# Fitting an antibody to the helical face of an acyl carrier protein

This site on a Streptomyces acyl carrier protein poses a mixed chemical problem. Leucines and aromatic rings lie beside a glutamate and a cluster of arginines, so a binder has to cover greasy surface while satisfying charges of both signs. The binder here is an antibody Fv, with its heavy and light chains each numbered sequentially. All structures and binding outcomes below are computed predictions, and none comes from an assay.

Target: MASSRERLVVLLVEVFEVDEQEIVPEASLGELGIDSLGALELHANIYRRWRLALEQNDAGTEMTVGEVCRRMDVAAGQMVRP

Starting Fv: VH: EVQLQESGPGLVKPSETLSLTCTVSGDSIIYYIANWIRQPPGRALEWMGYIFGSGRTSYSLSLRSRITISRDTSKNQYSLRLSSVTAADTAMYYCALERFIPSLSLYWGQGTTVTVSS VL: DIVLTQSPSSLSASVGDRVTITCRASESIEYDGIDQLHWFQQKPGKAPKLLIYLADNLQSGVPSRFSGSGSGTDFTLTISSLQPEDFATYYCQQEMRSRSTFGQGTKLEIK

Structure prediction before any mutation:
């Protein structure tokens, strides 16, 4: 199974044509050139590909790659405690 | 209730541009993948392309040199232009909206026939 | 483009029969085990109606006699007990890499 990071990187490169080198956990969606409508599209694609329904916040462009990954992990229902 | 209505000329001359508009009521198109799908008489469905509310498009490989899909979010409409048409482009044309969140919704227009004839 | 090949192209069956229709993709159409394959029913003069999404999920309002199965490249639509209203053309559709294609269709006729 691909990690949330691996999944998100593929999606950002394939659909949003983001330069893979810019995709780091601290980068915001806005810094990657993704506006608020693009963030809606990103969430729709995450659901379509992986059946992961993420909570959509109004501040979607300020959300970082790392936070999107965390939300993907939560949506997968995998709360693993060491 | 989300409703879709295709509109545009039913007859287009060869080599000219086919132009259709889908008018949507009941919800905003910004939440949807907005598709154009056609079906030649007696033949299979053919996906042509889509636009998302962001303005980002994707087109079938066979049509991508001749197709443009655009939207006007203030009018809640999206449109199809297909250039350099031939008789092979004669078909029923459908607009269709897909939304997966919060739940799967799929809406089709009733379709509009376009005939390419000299 | 990913080619979807349906079998058979047409078939005749009687009310009450169990019917199976297959769809084979020219390459895998999955993201991590989630198959991007949908099934539609189309009656003459009407827009298609979604039956099954993501290979095996029954769409709301669709009778439970319809089911989908398969994975990767090979998929099946099953009608467990054919009803008079099920005579139609059936299409599979894939949605990989932001593009889509339909199968050529399977016409189901009354015997």
């Amino acid at each position: 199974m691909a990690s949330s990071r691996e999944r998100l990187v593929v999606l950002l490169v394939e659909v949003f044509e983001v330069d893979e080198q810019e995709i780091v956990p601290e980068a915001s969606l806005g810094e990657l050139g993704i506006d608020s409508l693009g963030a809606l599209e990103l969430h729709a694609n995450i659901y379509r590909r992986w059946r992961l329904a993420l909570e959509q916040n109004d501040a979607g462009t300020e959300m970082t790659v790392g936070e999107v990954c965390r939300r993907m992990d939560v949506a997968a229902g995998q709360m693993v405690r060491p | 209730e989300v409703q879709l209505q295709e509109s545009g000329p039913g007859l287009v001359k060869p080599s000219e541009t086919l132009s259709l508009t889908c008018t949507v009521s009941g919800d905003s198109i910004i939440y949807y993948i907005a598709n154009w799908i056609r079906q030649p008489p007696g033949r299979a469905l053919e996906w042509m392309g889509y636009i998302f509310g962001s303005g980002r498009t994707s087109y079938s490989l066979s049509l991508r040199s001749r197709i443009t899909i655009s939207r006007d979010t203030s009018k809640n409409q999206y449109s199809l232009r297909l250039s350099s048409v031939t008789a092979a482009d004669t078909a029923m044309y459908y607009c269709a909206l897909e939304r997966f969140i919060p739940s799967l919704s799929l809406y089709w227009g009733q379709g509009t026939t376009v005939t390419v004839s000299s | 483009d990913i080619v979807l090949t349906q079998s058979p192209s047409s078939l005749s069956a009687s009310v009450g029969d169990r019917v199976t229709i297959t769809c084979r993709a020219s390459e895998s159409i999955e993201y991590d085990g989630i198959d991007q394959l949908h099934w539609f029913q189309q009656k003459p003069g009407k827009a298609p109606k979604l039956l099954i999404y993501l290979a095996d999920n029954l769409q709301s309002g669709v009778p439970s006699r319809f089911s989908g199965s398969g994975s990767g490249t090979d998929f099946t639509l099953t009608i467990s007990s054919l009803q008079p209203e099920d005579f139609a053309t059936y299409y599979c559709q894939q949605e990989m890499r932001s593009r889509s294609t339909f199968g050529q269709g399977t016409k189901l006729e009354i015997k």

Each variant carries one replacement and is compared with the template, the best design up to that point.

## Heavy CDR-H2 and target Glu41

With heavy F52K introduced, predicted affinity falls sharply. In the template, Phe52 lies against target Leu40, Glu41 and Ala44, whereas the lysine variant cannot be placed with confidence. Lysine could in principle pair with Glu41, but a flexible, charged chain is probably a poor substitute for a ring on this largely nonpolar patch.

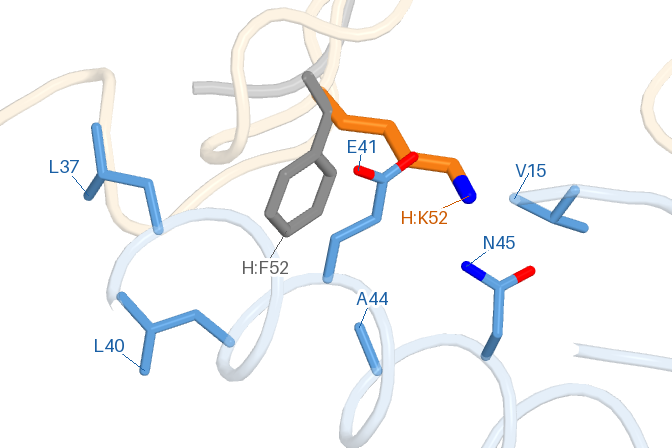
Heavy F52K is overlaid on the template pose near target Leu40, Glu41 and Ala44, with the old side chain gray, the new one orange and target residues blue. Dashes in these pictures mark polar contacts in a single prediction; the text goes by what most predictions agree on, which may be fewer bonds.

For heavy R56V, modelled binding deteriorates badly. Arg56 forms a salt bridge with target Glu41 and rests against Val15 and Phe16. With valine, no reliable binding geometry emerges, plausibly because it has neither the charge nor the reach of arginine.

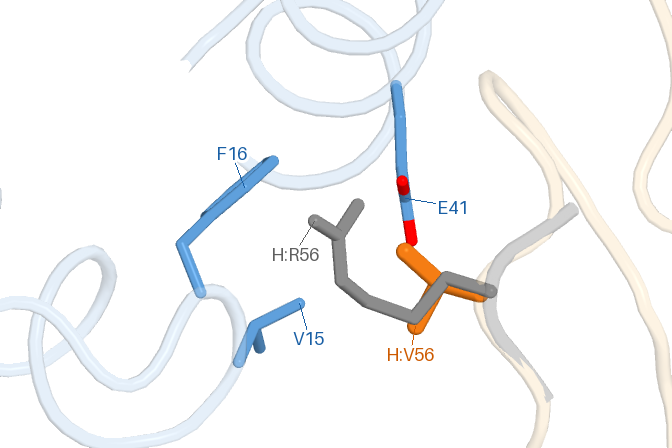
Heavy R56V is overlaid on the template pose beside target Val15, Phe16 and Glu41.

## Around the rim of the site

With light E95Y present, the binder's hold is expected to stay about the same. Glu95, in CDR-L3, only grazes target Arg48, while tyrosine lies against it and forms a hydrogen bond. Light Asp32 and Asn57 also pick up contacts, yet the additions bring no clear return.

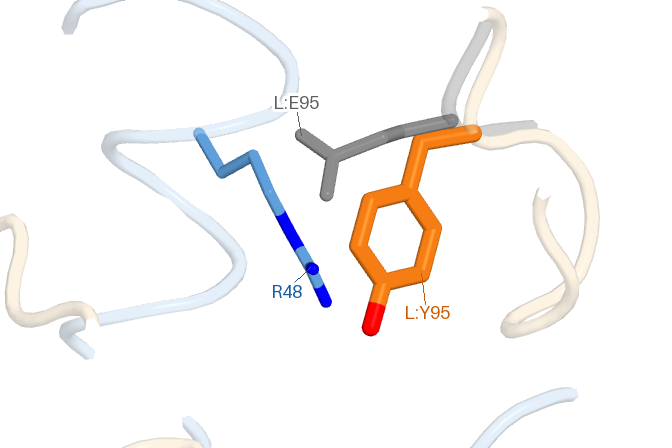
Light E95Y is shown with target Arg48.

Once heavy I30Y is introduced, predicted affinity drops. Ile30, in CDR-H1, touches target Leu37. Tyrosine reaches Leu40 as well, but neighboring heavy Tyr31 loses its own contact with that leucine. The larger ring may simply crowd out existing packing.

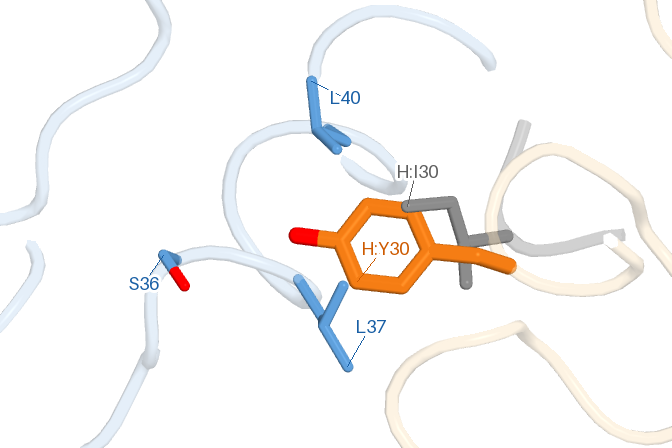
Heavy I30Y is shown near target Ser36, Leu37 and Leu40.

## Light CDR-L2 and its target neighbors

For light L54E, computed binding is essentially unchanged. Leu54 sits against target Arg51, and glutamate keeps that contact while adding a salt bridge. The attraction may be offset by the cost of taking water away from both charges.

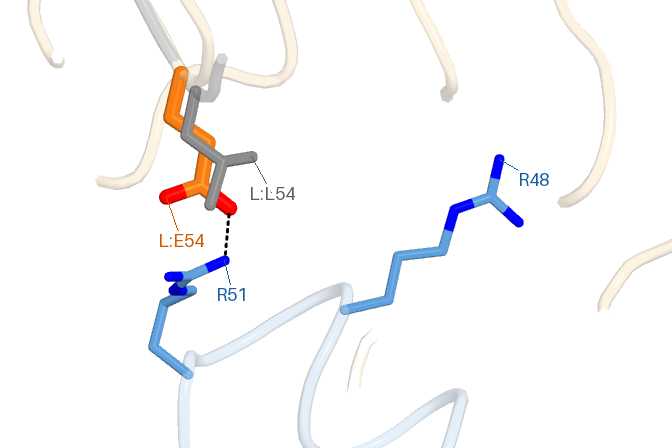
Light L54E is shown with target Arg48 and Arg51.

With light N57R present, the hold is predicted to tighten, and this variant becomes the template. Asn57 has no lasting target contact, and arginine merely brushes Met79 and Val80. Elsewhere, heavy Ile30 gains target Leu40, light Asp32 packs against Trp50, heavy Phe100 trades Arg48 for His43, and heavy Arg56 leaves Phe16. These scattered changes offer no clear explanation for the gain.

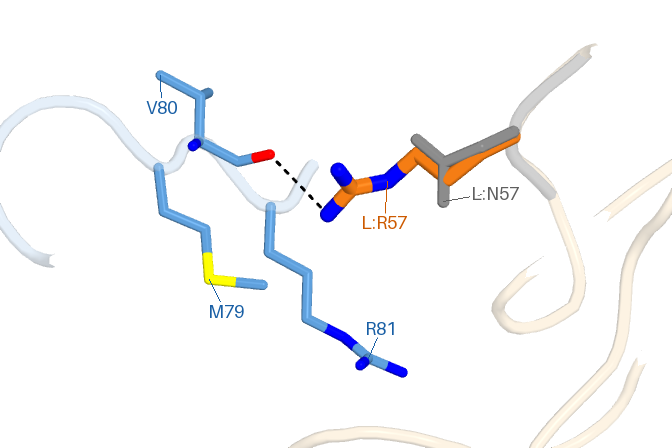
Light N57R is shown near target Met79, Val80 and Arg81, with the earlier binder overlaid on the new pose.

With light L54Y introduced, predicted affinity rises, and the replacement is carried forward alongside Arg57. Tyrosine keeps the leucine's packing against target Arg51 and adds a hydrogen bond to the Arg48 backbone. The pose shifts, returning heavy Phe100 to Arg48 and bringing light Arg57 close to the like charge of Arg51. A broad ring with a hydrogen-bond donor seems to suit this spot better than leucine or glutamate, though the shift may contribute too.

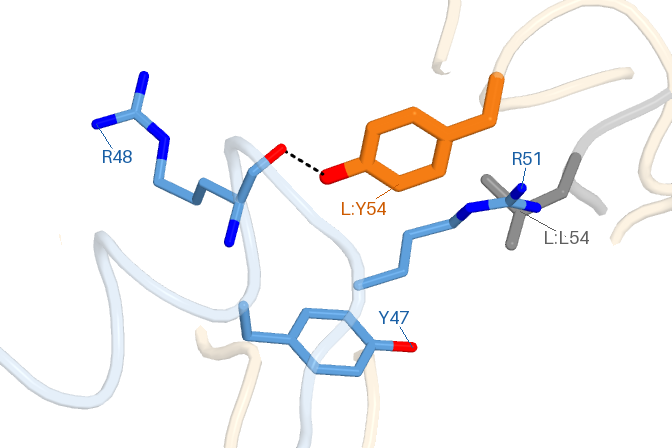
Light L54Y is shown among target Tyr47, Arg48 and Arg51.

## The CDR1 loops and light CDR-L3

For light D32A, modelled binding is far weaker than the template's. Asp32, in CDR-L1, lies against target Arg7 and forms a salt bridge with it. Alanine cannot supply that charge, and the variant has no dependable pose, which suggests that the pair anchors this edge of the interface.

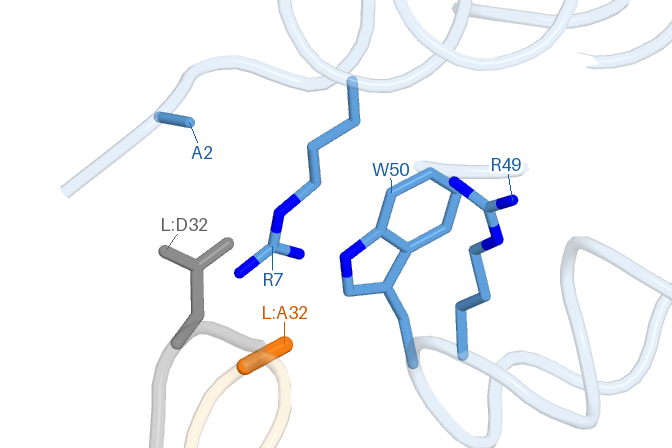
Light D32A is shown near target Ala2, Arg7, Arg49 and Trp50.

With light R97H present, the expected hold hardly changes. Arg97, in CDR-L3, just skims target Arg49, and histidine makes no steady contact. Heavy Ile33 and Ile101 gain some packing and heavy Arg56 loses some, but position 97 itself appears to contribute little.

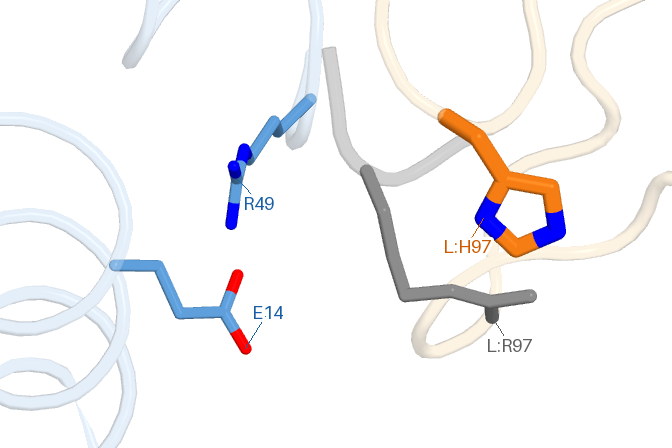
Light R97H is shown with target Glu14 and Arg49.

After heavy Y31F is introduced, predicted affinity holds steady. Both rings lie against target Leu40, so the hydroxyl appears dispensable at this nonpolar contact.

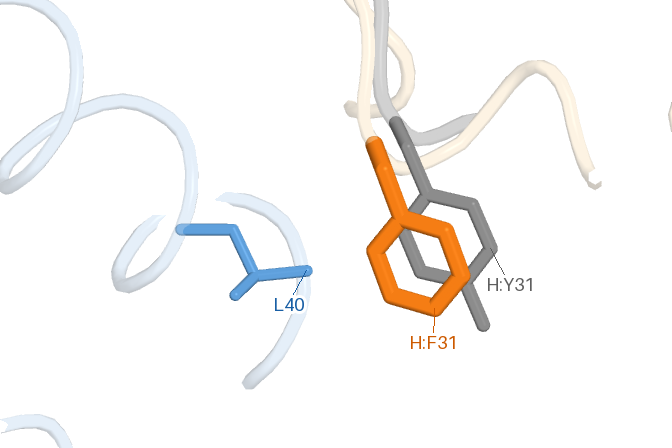
Heavy Y31F is shown beside target Leu40.

For light Y31F, computed binding deteriorates severely. Tyr31 packs against target Arg49, and phenylalanine keeps that contact while adding Trp50. However, light Gln36 loses its hydrogen bond to the Arg49 backbone. Removing the hydroxyl may unsettle the local polar arrangement, although the contacts do not fully explain so large a loss.

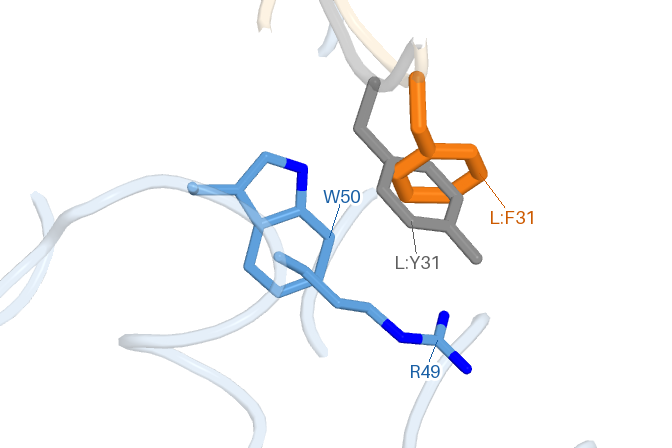
Light Y31F is shown with target Arg49 and Trp50.

## Heavy CDR-H2 and the CDR3 loops

With heavy R56N present, the hold is predicted to loosen greatly. In this template, Arg56 bridges to target Glu41, packs against Val15 and Phe16, and hydrogen-bonds to the Val15 backbone. Asparagine reaches only Glu41, with a hydrogen bond in place of the salt bridge, and light Gln36 again lets go of the Arg49 backbone. Taken with the valine variant, this suggests a need for length and positive charge that polarity alone cannot meet.

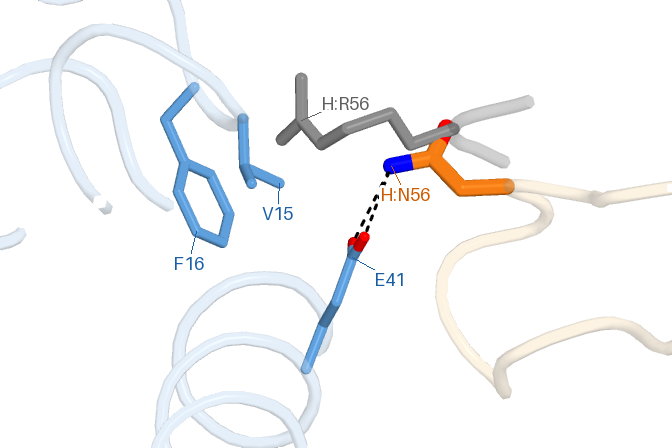
Heavy R56N is shown with target Val15, Phe16 and Glu41.

With heavy P102G introduced, predicted affinity rises, making this variant the template. Pro102, in CDR-H3, has no stable target contact, whereas glycine forms a backbone-to-backbone hydrogen bond with target Leu54. Proline restricts a loop and lacks an amide hydrogen, so glycine probably frees the backbone to meet its partner. As the pose shifts, heavy Tyr31 reaches target Gln56, heavy Ile33 meets Tyr47 and heavy Tyr50 meets Arg48. Heavy Arg56 and Phe100 give up some packing.

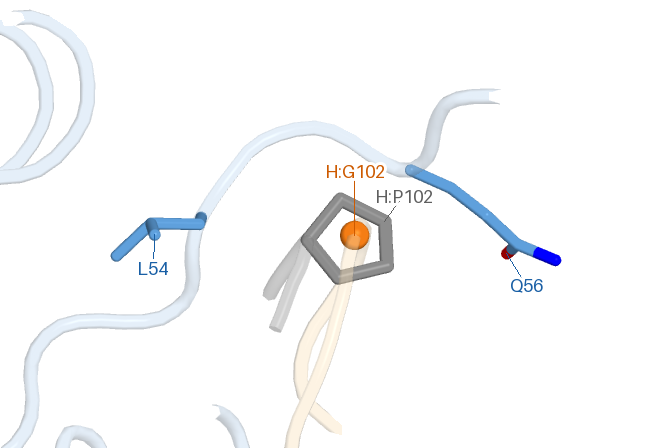
Heavy P102G is shown near target Leu54 and Gln56, with the earlier binder overlaid on the new pose.

For heavy R99F, modelled binding falls steeply. Arg99 hydrogen-bonds to target Gln56, while phenylalanine finds no lasting partner. Heavy Tyr31 also loses Gln56, and heavy Ile33 and Glu98 lose target Tyr47. The arginine may therefore help hold the surrounding loops in place.

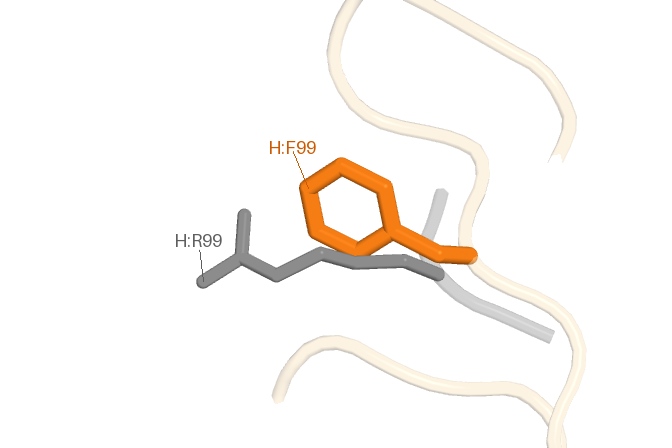
Heavy R99F is shown with the earlier binder overlaid on the new pose and no target residue close enough to draw.

With light R97N present, the hold is expected to remain about level. Neither side chain engages the target steadily, consistent with the tolerance of histidine here. Light Tyr54 loses its hydrogen bond to the target Arg48 backbone without evident cost, a caution against crediting that bond alone for the tyrosine's benefit.

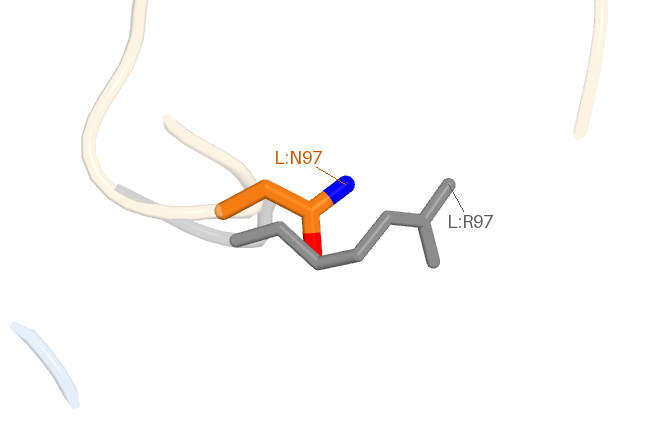
Light R97N is shown with no target residue close enough to draw.

## What the target wants from a binder

The best design combines light N57R, light L54Y and heavy P102G. It has a confidently modelled interface and is predicted to bind far better than the starting Fv.

Final Fv: VH: EVQLQESGPGLVKPSETLSLTCTVSGDSIIYYIANWIRQPPGRALEWMGYIFGSGRTSYSLSLRSRITISRDTSKNQYSLRLSSVTAADTAMYYCALERFIGSLSLYWGQGTTVTVSS VL: DIVLTQSPSSLSASVGDRVTITCRASESIEYDGIDQLHWFQQKPGKAPKLLIYYADRLQSGVPSRFSGSGSGTDFTLTISSLQPEDFATYYCQQEMRSRSTFGQGTKLEIK

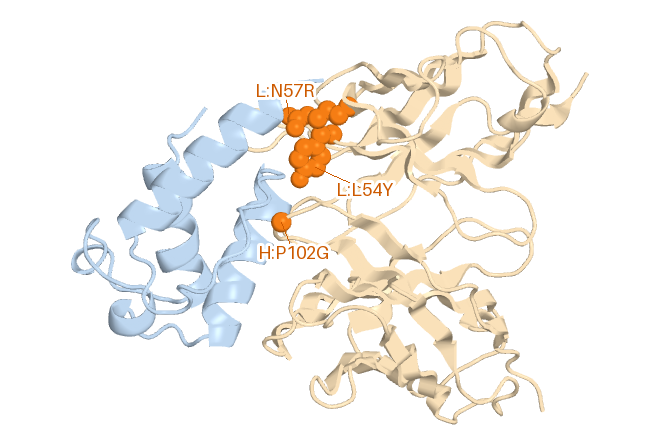
The final complex is shown with the target pale blue, the binder pale orange and the side chains that differ from the start as orange spheres.

The predictions favor complementary charges on either side of the site: heavy Arg56 for target Glu41, and light Asp32 for target Arg7. On the nonpolar patch around target Leu37, Leu40 and Ala44, they favor phenylalanine at heavy 52, compact isoleucine at heavy 30 and either tested ring at heavy 31.

Along target Arg48 to Arg51, they favor tyrosines at light 31 and 54. In the final model, the former hydrogen-bonds to Arg49 and the latter to the target backbone, and both pack against Trp50. In CDR-H3, glycine at heavy 102 and arginine at heavy 99 suit the loop bearing target Leu54 and Gln56. Arginine is also preferred at light 57, for unclear reasons, while light 95 and 97 tolerate the replacements tried.

The predictions argue against removing the anchoring charges, putting lysine on the nonpolar patch, crowding heavy 30, or substituting phenylalanine at light 31 or heavy 99. An added salt bridge or extra packing does not by itself improve predicted binding, particularly when a neighbor loses its contact in exchange.